Mutating a minibinder against an ArsR-type HTH protein

A glutamine on one of the target's helices sat in the middle of the binding site, within reach of all three helices of a 72-residue minibinder. The target was a bacterial HTH arsR-type domain-containing protein. All structures and outcomes here were computed, so statements about binding describe the predicted quality of the interface and were never tested by experiment.

Target sequence: MKTNHLESAKVFKAFCDETRLAILEMLQSGEKCACVLLEEVEVGQSTLSHHMKILLESGVISARKEGKWTYYSINEQGRKRALGLLQAITETPMLTGEADEKCCEKESVL

Starting binder: GNFFSEEDEEEIAILIPIAEGLPPEQLKRQFPQMAAEAAAVEGDDSDEARKLRRMFEAFRDFYNERMRELNQ

Predicted starting complex, target first:
């Protein structure tokens, strides 16, 4: 039930960058070759490689190599996992409890 | 010394296959861009600067070998 915060952070890292979001948008229309991604996002190859590593590590995308070409696509199971993690860590159940003492007062008896 | 972090090795393992698949003209356009990025951080000791120079070194080695092959 409780998430592994280290692994969850790797998932959320996929979404915390403008270039990575742009790459994900491009992949919504289907699998794309690395050369197409490189041309469209207007970054150098070392920068693209860095982003693809983060996206792959998150599980949100998959890669396959065919001959010389590397192709990337959205990983459906990784997408579902990311949505579930976000929901789990931000859900706010109804809370009832003690809030009647100031934080700087002596210990209360509850 | 010459040991690279596991993270650096993982990024190189992504970098080189992408470079292998680029058309020669796209690959040639990438070289000056990556060289400029590495030069811009010369003398910078941050982890990010070291990674940029490291990635350029790996790319340069691949690029030089590929250009030798194309010139034969």
């Amino acid at each position: 039930m409780k998430t592994n915060h280290l692994e969850s952070a790797k998932v959320f890292k996929a979404f915390c960058d403008e270039t990575r979001l742009a790459i994900l948008e491009m992949l919504q229309s289907g699998e794309k070759c690395a050369c197409v991604l490189l041309e469209e996002v207007e970054v150098g190859q070392s920068t693209l490689s860095h982003h693809m590593k983060i996206l792959l590590e998150s599980g949100v995308i998959s890669a396959r190599k065919e001959g010389k070409w590397t192709y990337y696509s959205i990983n459906e199971q990784g997408r579902k996992r990311a949505l579930g993690l976000l929901q789990a860590i931000t859900e706010t159940p109804m809370l009832t409890g003690e809030a009647d003492e100031k934080c700087c007062e002596k210990e209360s008896v509850l | 010394g010459n040991f690279f972090s596991e993270e650096d090795e993982e990024e190189i393992a992504i970098l080189i296959p992408i470079a292998e698949g680029l058309p020669p003209e796209q690959l040639k356009r990438q070289f000056p861009q990556m060289a400029a990025e590495a030069a811009a951080v010369e003398g910078d000791d941050s982890d990010e600067a070291r990674k940029l120079r490291r990635m350029f070194e790996a790319f340069r080695d691949f690029y030089n070998e590929r250009m030798r092959e194309l010139n034969q």

That glutamine was target Q45. Binder helix 1 ran past it and along target S46, S49, H50 and K53, with binder E20 reaching K65 on a target strand. Binder L22, in the following loop, lay against target C35 and L38. Helix 2 added polar contacts, including a salt bridge from binder R29 to target E39, and helix 3 met Q45 through binder F59. Each step mutated the baseline, meaning the best binder so far, which at first was this starting design.

Step 1 was Q26->I/M34->L/F59->G, and the modelled interaction got much weaker. In the baseline, binder Q26 hydrogen-bonded to the backbone of target C35, M34 rested on target S46, and F59 covered target Q45. The variant could not be placed reliably, so its contacts were unknown. Isoleucine has no polar side chain, and glycine both removes a ring and tends to loosen a helix, but these possible costs could not be separated. The mutations were dropped.

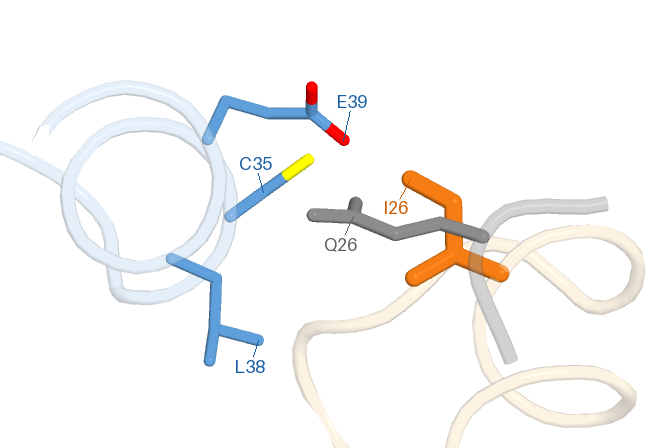
Binder Q26->I, with the old side chain in gray, the new one in orange, and target C35, L38 and E39 in blue. Only one of the repeated predictions is pictured each time, with dashes for its possible hydrogen bonds; the description keeps to bonds found in a majority of the models.

Step 2, L15->F/A19->L in helix 1, was strongly disfavored by the calculation. Binder L15 had lain across target Q45, S46 and S49, with a backbone hydrogen bond to Q45, while A19 only grazed that glutamine. No dependable arrangement emerged for the variant. Enlarging two side chains a helical turn apart may have crowded target Q45, though neither could be blamed individually. The baseline stayed.

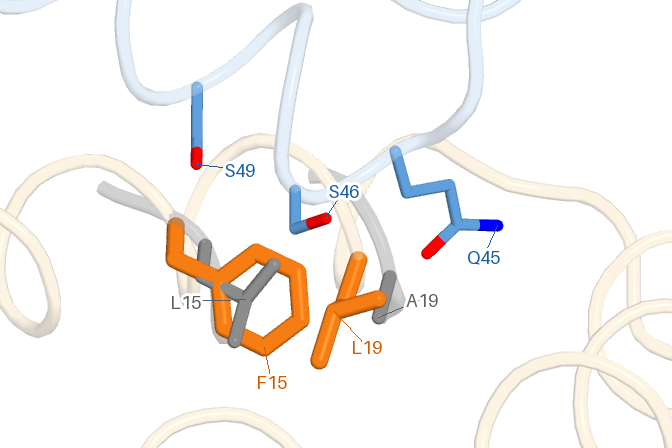
Binder L15->F/A19->L beside target Q45, S46 and S49.

Step 3 combined E10->Y/E37->S, which was expected to hurt badly. Binder E10 had touched target K53 while sitting near the like charge of target E57, and E37 in helix 2 had hydrogen-bonded to target S46. Tyrosine would remove that repulsion but add considerable bulk, and serine has much less reach than glutamate. With the variant's position uncertain, the cause stayed open, and the pair was discarded.

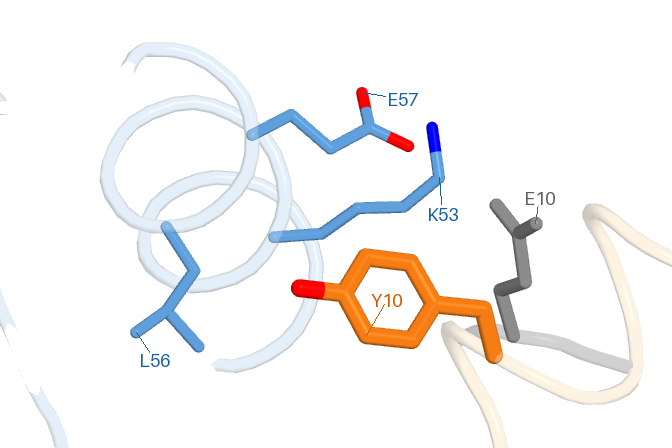
Binder E10->Y with target K53, L56 and E57.

In step 4, E20->F/Q26->E made the modelled interaction far weaker. Binder E20 had formed a salt bridge with target K65, and Q26 had bonded to the backbone of target C35. The new complex was too uncertain to read. Phenylalanine cannot form a salt bridge, and a glutamate at 26 might be repelled by target E39, so either mutation could have contributed. Neither was kept.

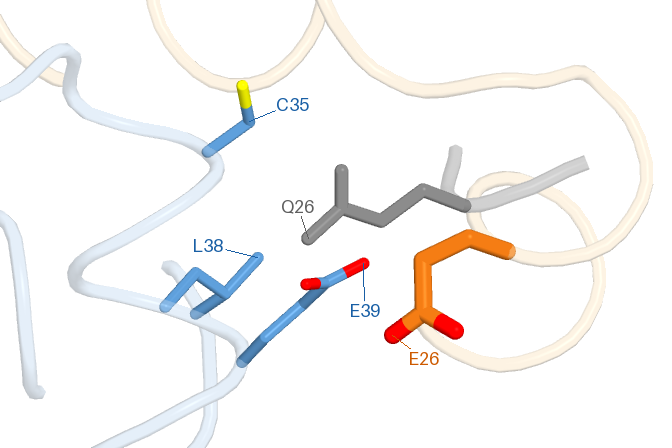
Binder Q26->E near target C35, L38 and E39.

Step 5, E10->D/L22->A/Q26->L, was disfavored and set aside. It altered the binder residues that had met target K53, the C35 and L38 patch, and the C35 backbone, respectively, and gave no trustworthy placement. Alanine probably covered the nonpolar patch less well, and a leucine side chain at 26 could not hydrogen-bond, but their separate effects were unknown.

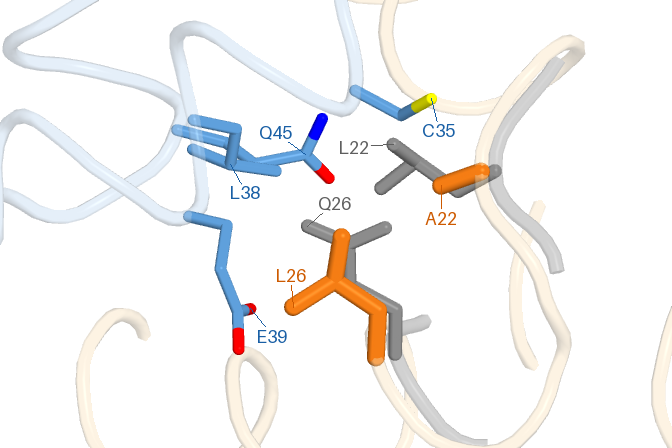
Binder Q26->L and L22->A with target C35, L38, E39 and Q45.

Step 6 made the single mutation I14->F, and the modelled interaction got weaker. Binder I14, midway along helix 1, had nestled among target S49, M52, K53 and L56. The variant had no well-defined position on the target. A reasonable inference was that this partly hydrophobic surface suited a compact, branched side chain better than a rigid ring. I14 was retained.

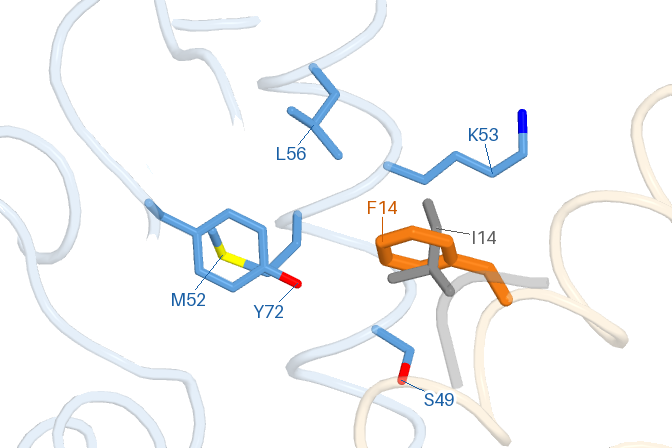
Binder I14->F among target S49, M52, K53, L56 and Y72.

With E20->S/M34->L in step 7, the modelled interaction weakened sharply. The baseline had binder E20 paired with target K65 and M34 against target S46, whereas the variant's contacts could not be assigned. Removing the acid at 20 had again accompanied a large loss, but M34->L had also been part of step 1, so both remained suspects. The baseline was unchanged.

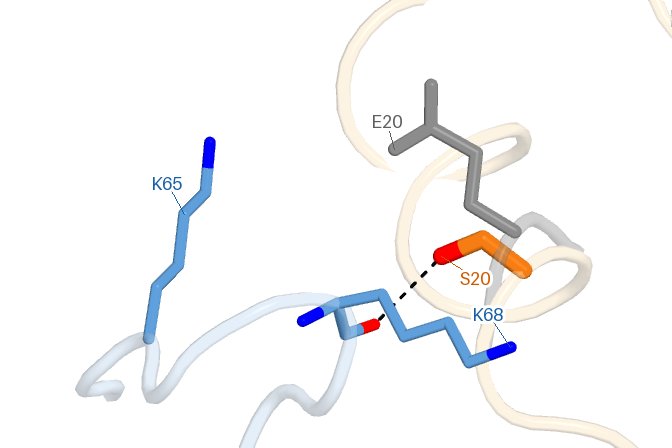
Binder E20->S next to target K65 and K68.

Step 8, E10->S/E37->D, left the modelled interaction about the same. Binder S10 only brushed target K53 and carried no charge to oppose target E57, while the shorter D37 lost the hydrogen bond to target S46. Either those contacts mattered little or a gain offset a loss. This also suggested that the missing S46 bond alone was a poor explanation for step 3. The pair was not adopted.

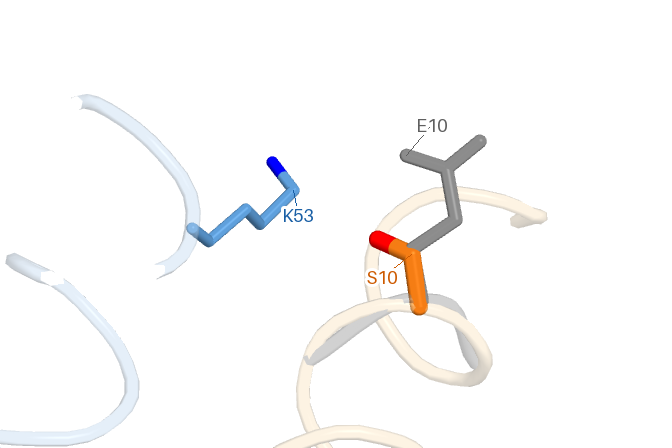
Binder E10->S beside target K53.

Step 9 was P17->D/A58->L, and the modelled interaction got much stronger. Binder P17 had made only glancing contact with target K65, K68 and T70, whereas D17 formed a salt bridge with K65. Position 58 in helix 3 had no persistent target contact before or after. Elsewhere, binder E11 gained packing and a backbone hydrogen bond with target S49, E10 stopped packing against target K53, and E7 came near the like charge of target E57. An acid facing the lysine seemed the likeliest benefit, perhaps along with removing a proline from helix 1, though L58 might have helped within the fold. Both mutations entered the baseline.

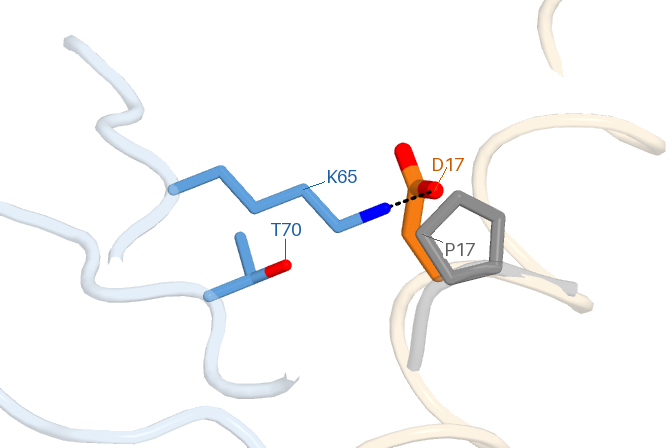
Binder P17->D with target K65 and T70.

Step 10, A19->S, was favored by the calculation. Where alanine had scarcely reached target Q45, the serine hydroxyl hydrogen-bonded to it. The model also picked up binder I18 packing against target S49 and the E7 salt bridge to target K53, while L15 lost contact with target S46. As the only mutation, serine earned the credit, probably because it offered the glutamine amide a partner with little added bulk. It was carried forward.

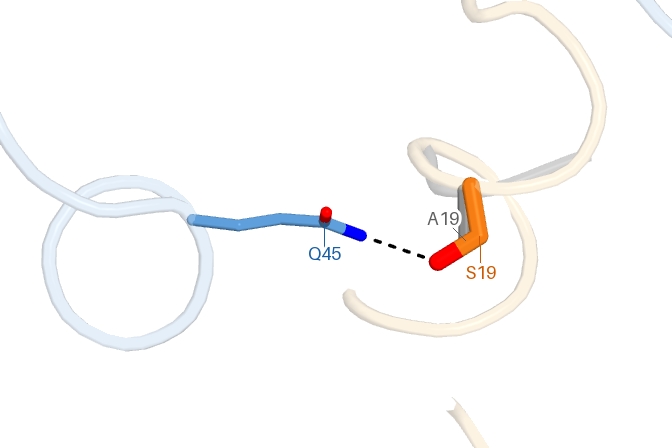
Binder A19->S beside target Q45.

Step 11, E11->R/S19->D, was expected to hurt severely. Binder E11 had lain against target S49, H50 and K53, its backbone bonded to S49, and S19 had bonded to target Q45. The variant found no reliable placement. Arginine would bring positive charge toward the target's lysine, and aspartate would put a charge where a small neutral group had fitted. Either could explain the loss, and both were dropped.

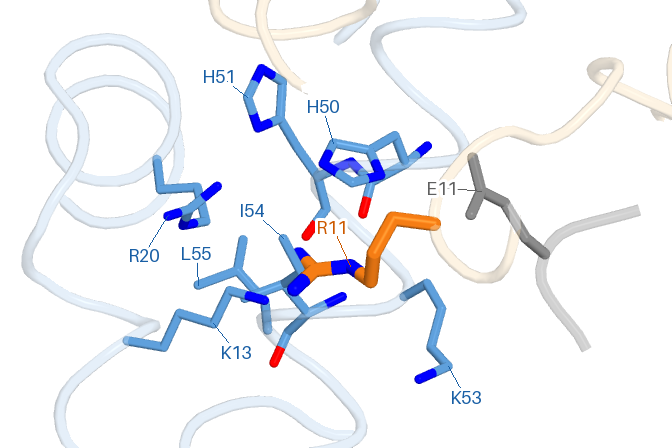
Binder E11->R, with the variant laid onto the earlier design's pose, shown with target residues including H50, H51, K53 and I54.

Step 12, D47->A, made no appreciable difference to the modelled interaction. Neither side chain at this position in binder helix 3 held a contact with the target, which was consistent with the neutral result. The baseline kept D47.

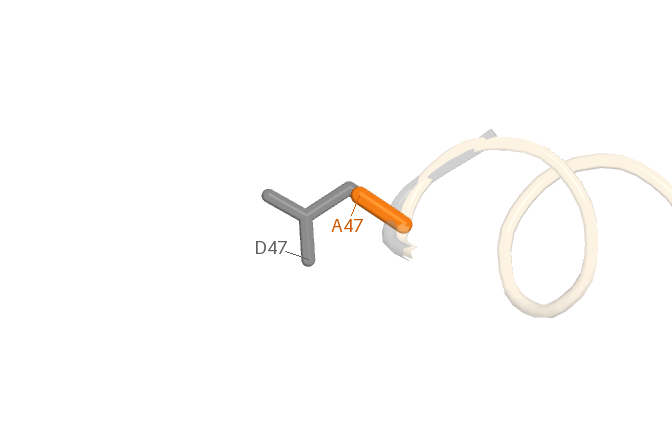
Binder D47->A, with no target residue close enough to be drawn.

In step 13, E11->H/L15->S weakened the modelled interaction. Binder H11 still lay against target S49, H50 and K53, and it hydrogen-bonded to S49 and to the backbones of S46 and H50. Binder S15 kept the backbone bond to target Q45 and exchanged leucine's packing for a side-chain hydrogen bond. Binder M34 gained contact with target Q45, while I14 lost target M52. The new polar bonds apparently did not repay the loss of charge at 11, of nonpolar cover at 15, or of both. The baseline stood.

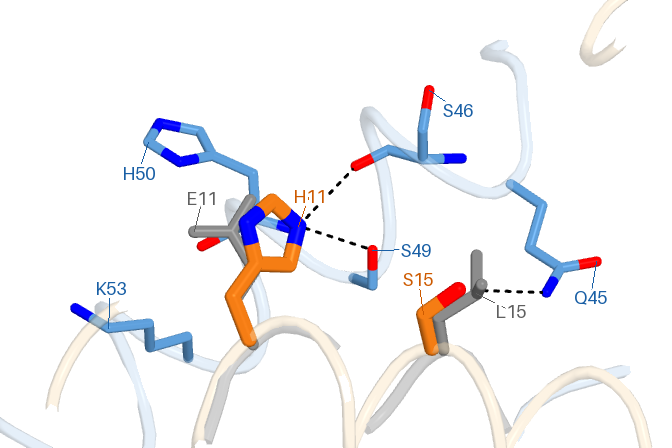
Binder E11->H/L15->S with target Q45, S46, S49, H50 and K53.

Step 14, E11->I alone, was heavily disfavored. Isoleucine touched the same target residues, S49, H50 and K53, but the backbone hydrogen bond to S49 was gone. Binder I18 also lost target S49, and a new salt bridge from binder E10 to target K53 did not compensate. Filling the space was evidently not enough. Together with the arginine and histidine variants, this suggested that the polar, lysine-bearing patch preferred an acid, and E11 stayed.

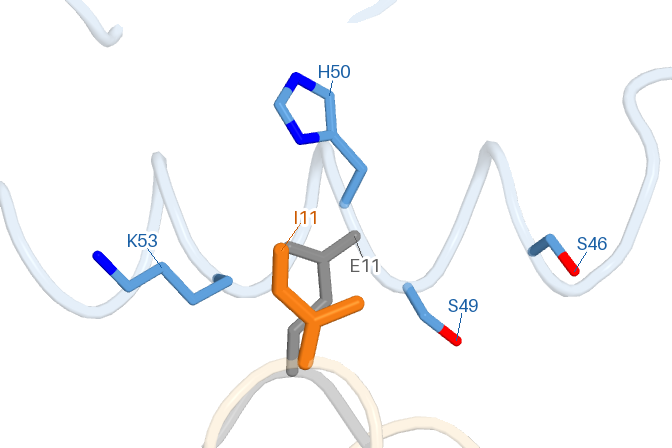
Binder E11->I near target S46, S49, H50 and K53.

Step 15 brought E6->P/E7->D/L15->F, a combination expected to help. Binder position 6 remained away from the target, and D7 kept both the salt bridge to target K53 and the proximity to target E57. Binder F15 retained the backbone bond to target Q45 and spread over Q45, S46 and S49, where the baseline leucine had packed only against Q45. The backbone bonds from binder 11 and 15 to target S49 were lost, as were Q26 packing against target L38 and the Q30 bond to the target Q45 backbone.

Broader cover by the ring was a plausible gain, although the mutations near the start of helix 1 could have contributed. L15->F had fared badly in step 2, which now pointed to its partner A19->L or to the earlier sequence background. All three mutations joined the baseline.

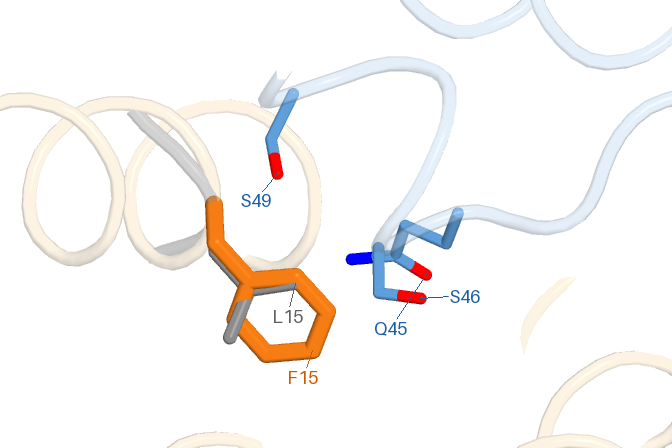
Binder L15->F with target Q45, S46 and S49.

Step 16, F15->T/P23->F, made the modelled interaction much weaker. Binder F15 had covered target Q45, S46 and S49, and P23 in the loop had only skimmed target C35. The variant's placement was unreliable. Threonine offered less packing surface, and replacing the proline may have changed the shape of the loop, but the two were not tested apart. Both were rejected.

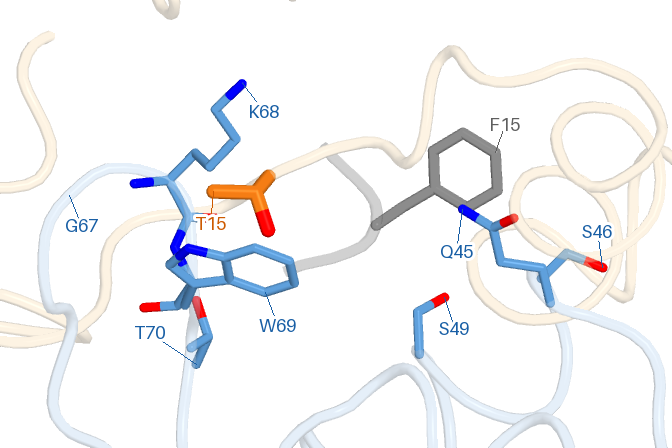
Binder F15->T, with the variant laid onto the earlier design's pose, shown with target residues including Q45, S46, S49 and W69.

Step 17 was D17->P/S19->A/L58->V, which the calculation strongly disfavored. Restoring proline and alanine removed the binder's D17 salt bridge to target K65 and its S19 hydrogen bond to target Q45, while position 58 stayed out of contact. Binder E20 also lost target K65, E11 lost target S49, and I14 lost target M52. Binder E10 approached the like charge of target E57, and renewed contacts from Q30 and M34 to target Q45 and S46 did not make up the difference. The result fitted the reading of steps 9 and 10, and the baseline held.

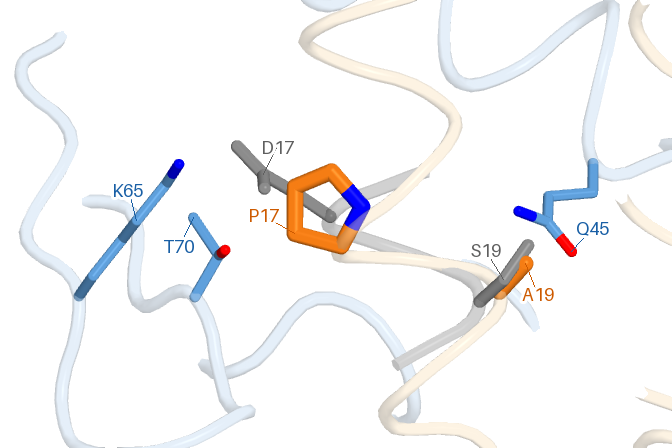
Binder D17->P and S19->A with target Q45, K65 and T70.

In step 18, D7->E/D17->P/F59->Y was expected to hurt greatly. Binder E7 touched target K53 without a salt bridge, P17 gave up the pairing with target K65, and Y59 rested on target Q45 much as phenylalanine had. Binder Q30 regained its bond to the target Q45 backbone. D17->P, shared with the previous step, was the leading suspect, although it was never tested alone. None of the three was kept.

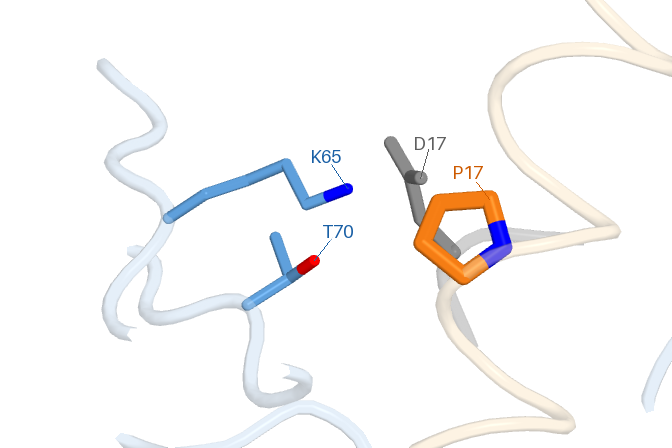
Binder D17->P beside target K65 and T70.

Step 19 was L22->Y, and the modelled interaction got far weaker. The tyrosine kept leucine's contacts with target C35 and L38 and added packing and a hydrogen bond with target Q45. However, binder Q26 lost its bond to the target C35 backbone, and F59 came away from target Q45. The larger loop residue may have gained its own contacts by displacing those of other binder residues. L22 was retained.

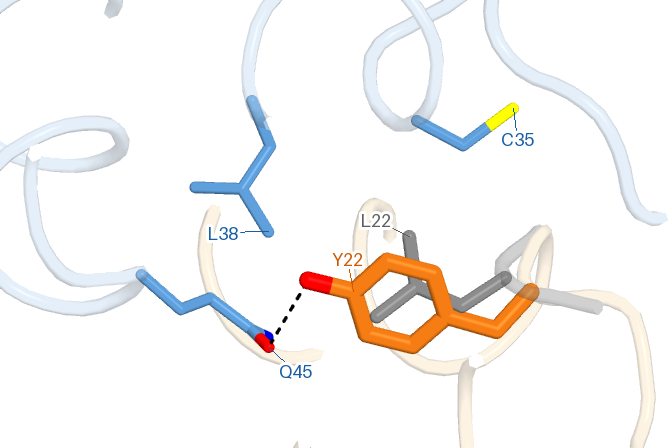
Binder L22->Y with target C35, L38 and Q45.

The best design overall was the baseline set in step 15, carrying E6->P/E7->D/L15->F/P17->D/A19->S/A58->L. Its interface was predicted with confidence, and its modelled interaction was much stronger than that of the starting binder.

Final binder: GNFFSPDDEEEIAIFIDISEGLPPEQLKRQFPQMAAEAAAVEGDDSDEARKLRRMFELFRDFYNERMRELNQ

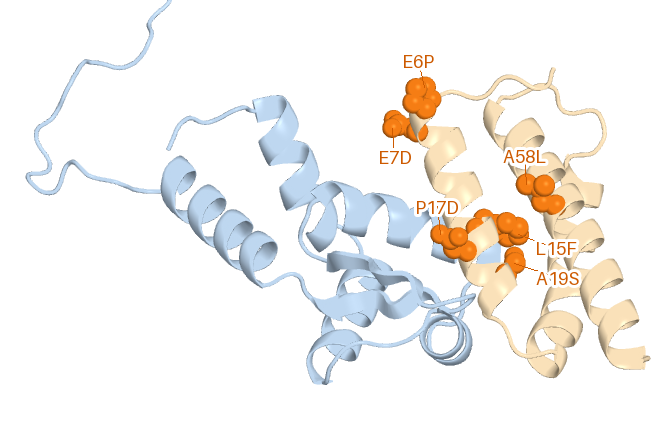
The whole final complex, with the target in pale blue, the binder in pale orange, and side chains that differ from the start as orange spheres.

Taken together, the predictions favored a first helix with acids facing the target's lysines and nonpolar side chains between them. Binder D17 and E20 paired with target K65, D7 paired with target K53, and E11 hydrogen-bonded to target H50. Compact I14 fitted against target M52 and L56, while F15 and I18 covered target Q45 and S49. A small hydroxyl at binder 19, bonded to target Q45, gave the only gain traced to a single mutation. Beyond that helix, the best model kept binder L22 on target C35 and L38, polar Q26 and basic R29 toward target C35 and E39, and F59 on target Q45.

The calculation disfavored phenylalanine at binder 14, tyrosine at 22 and isoleucine at 11, each tested alone. Less directly, combined mutations argued against proline at 17, small polar residues at 15, leucine or aspartate at 19, and the loss of E20 or Q26. Binder 47 tolerated alanine, and 10 and 37 tolerated serine and aspartate together. Added hydrogen bonds were not enough to strengthen the modelled interaction in the variants that gave up established packing or a well-placed charge at 11, 15 or 22.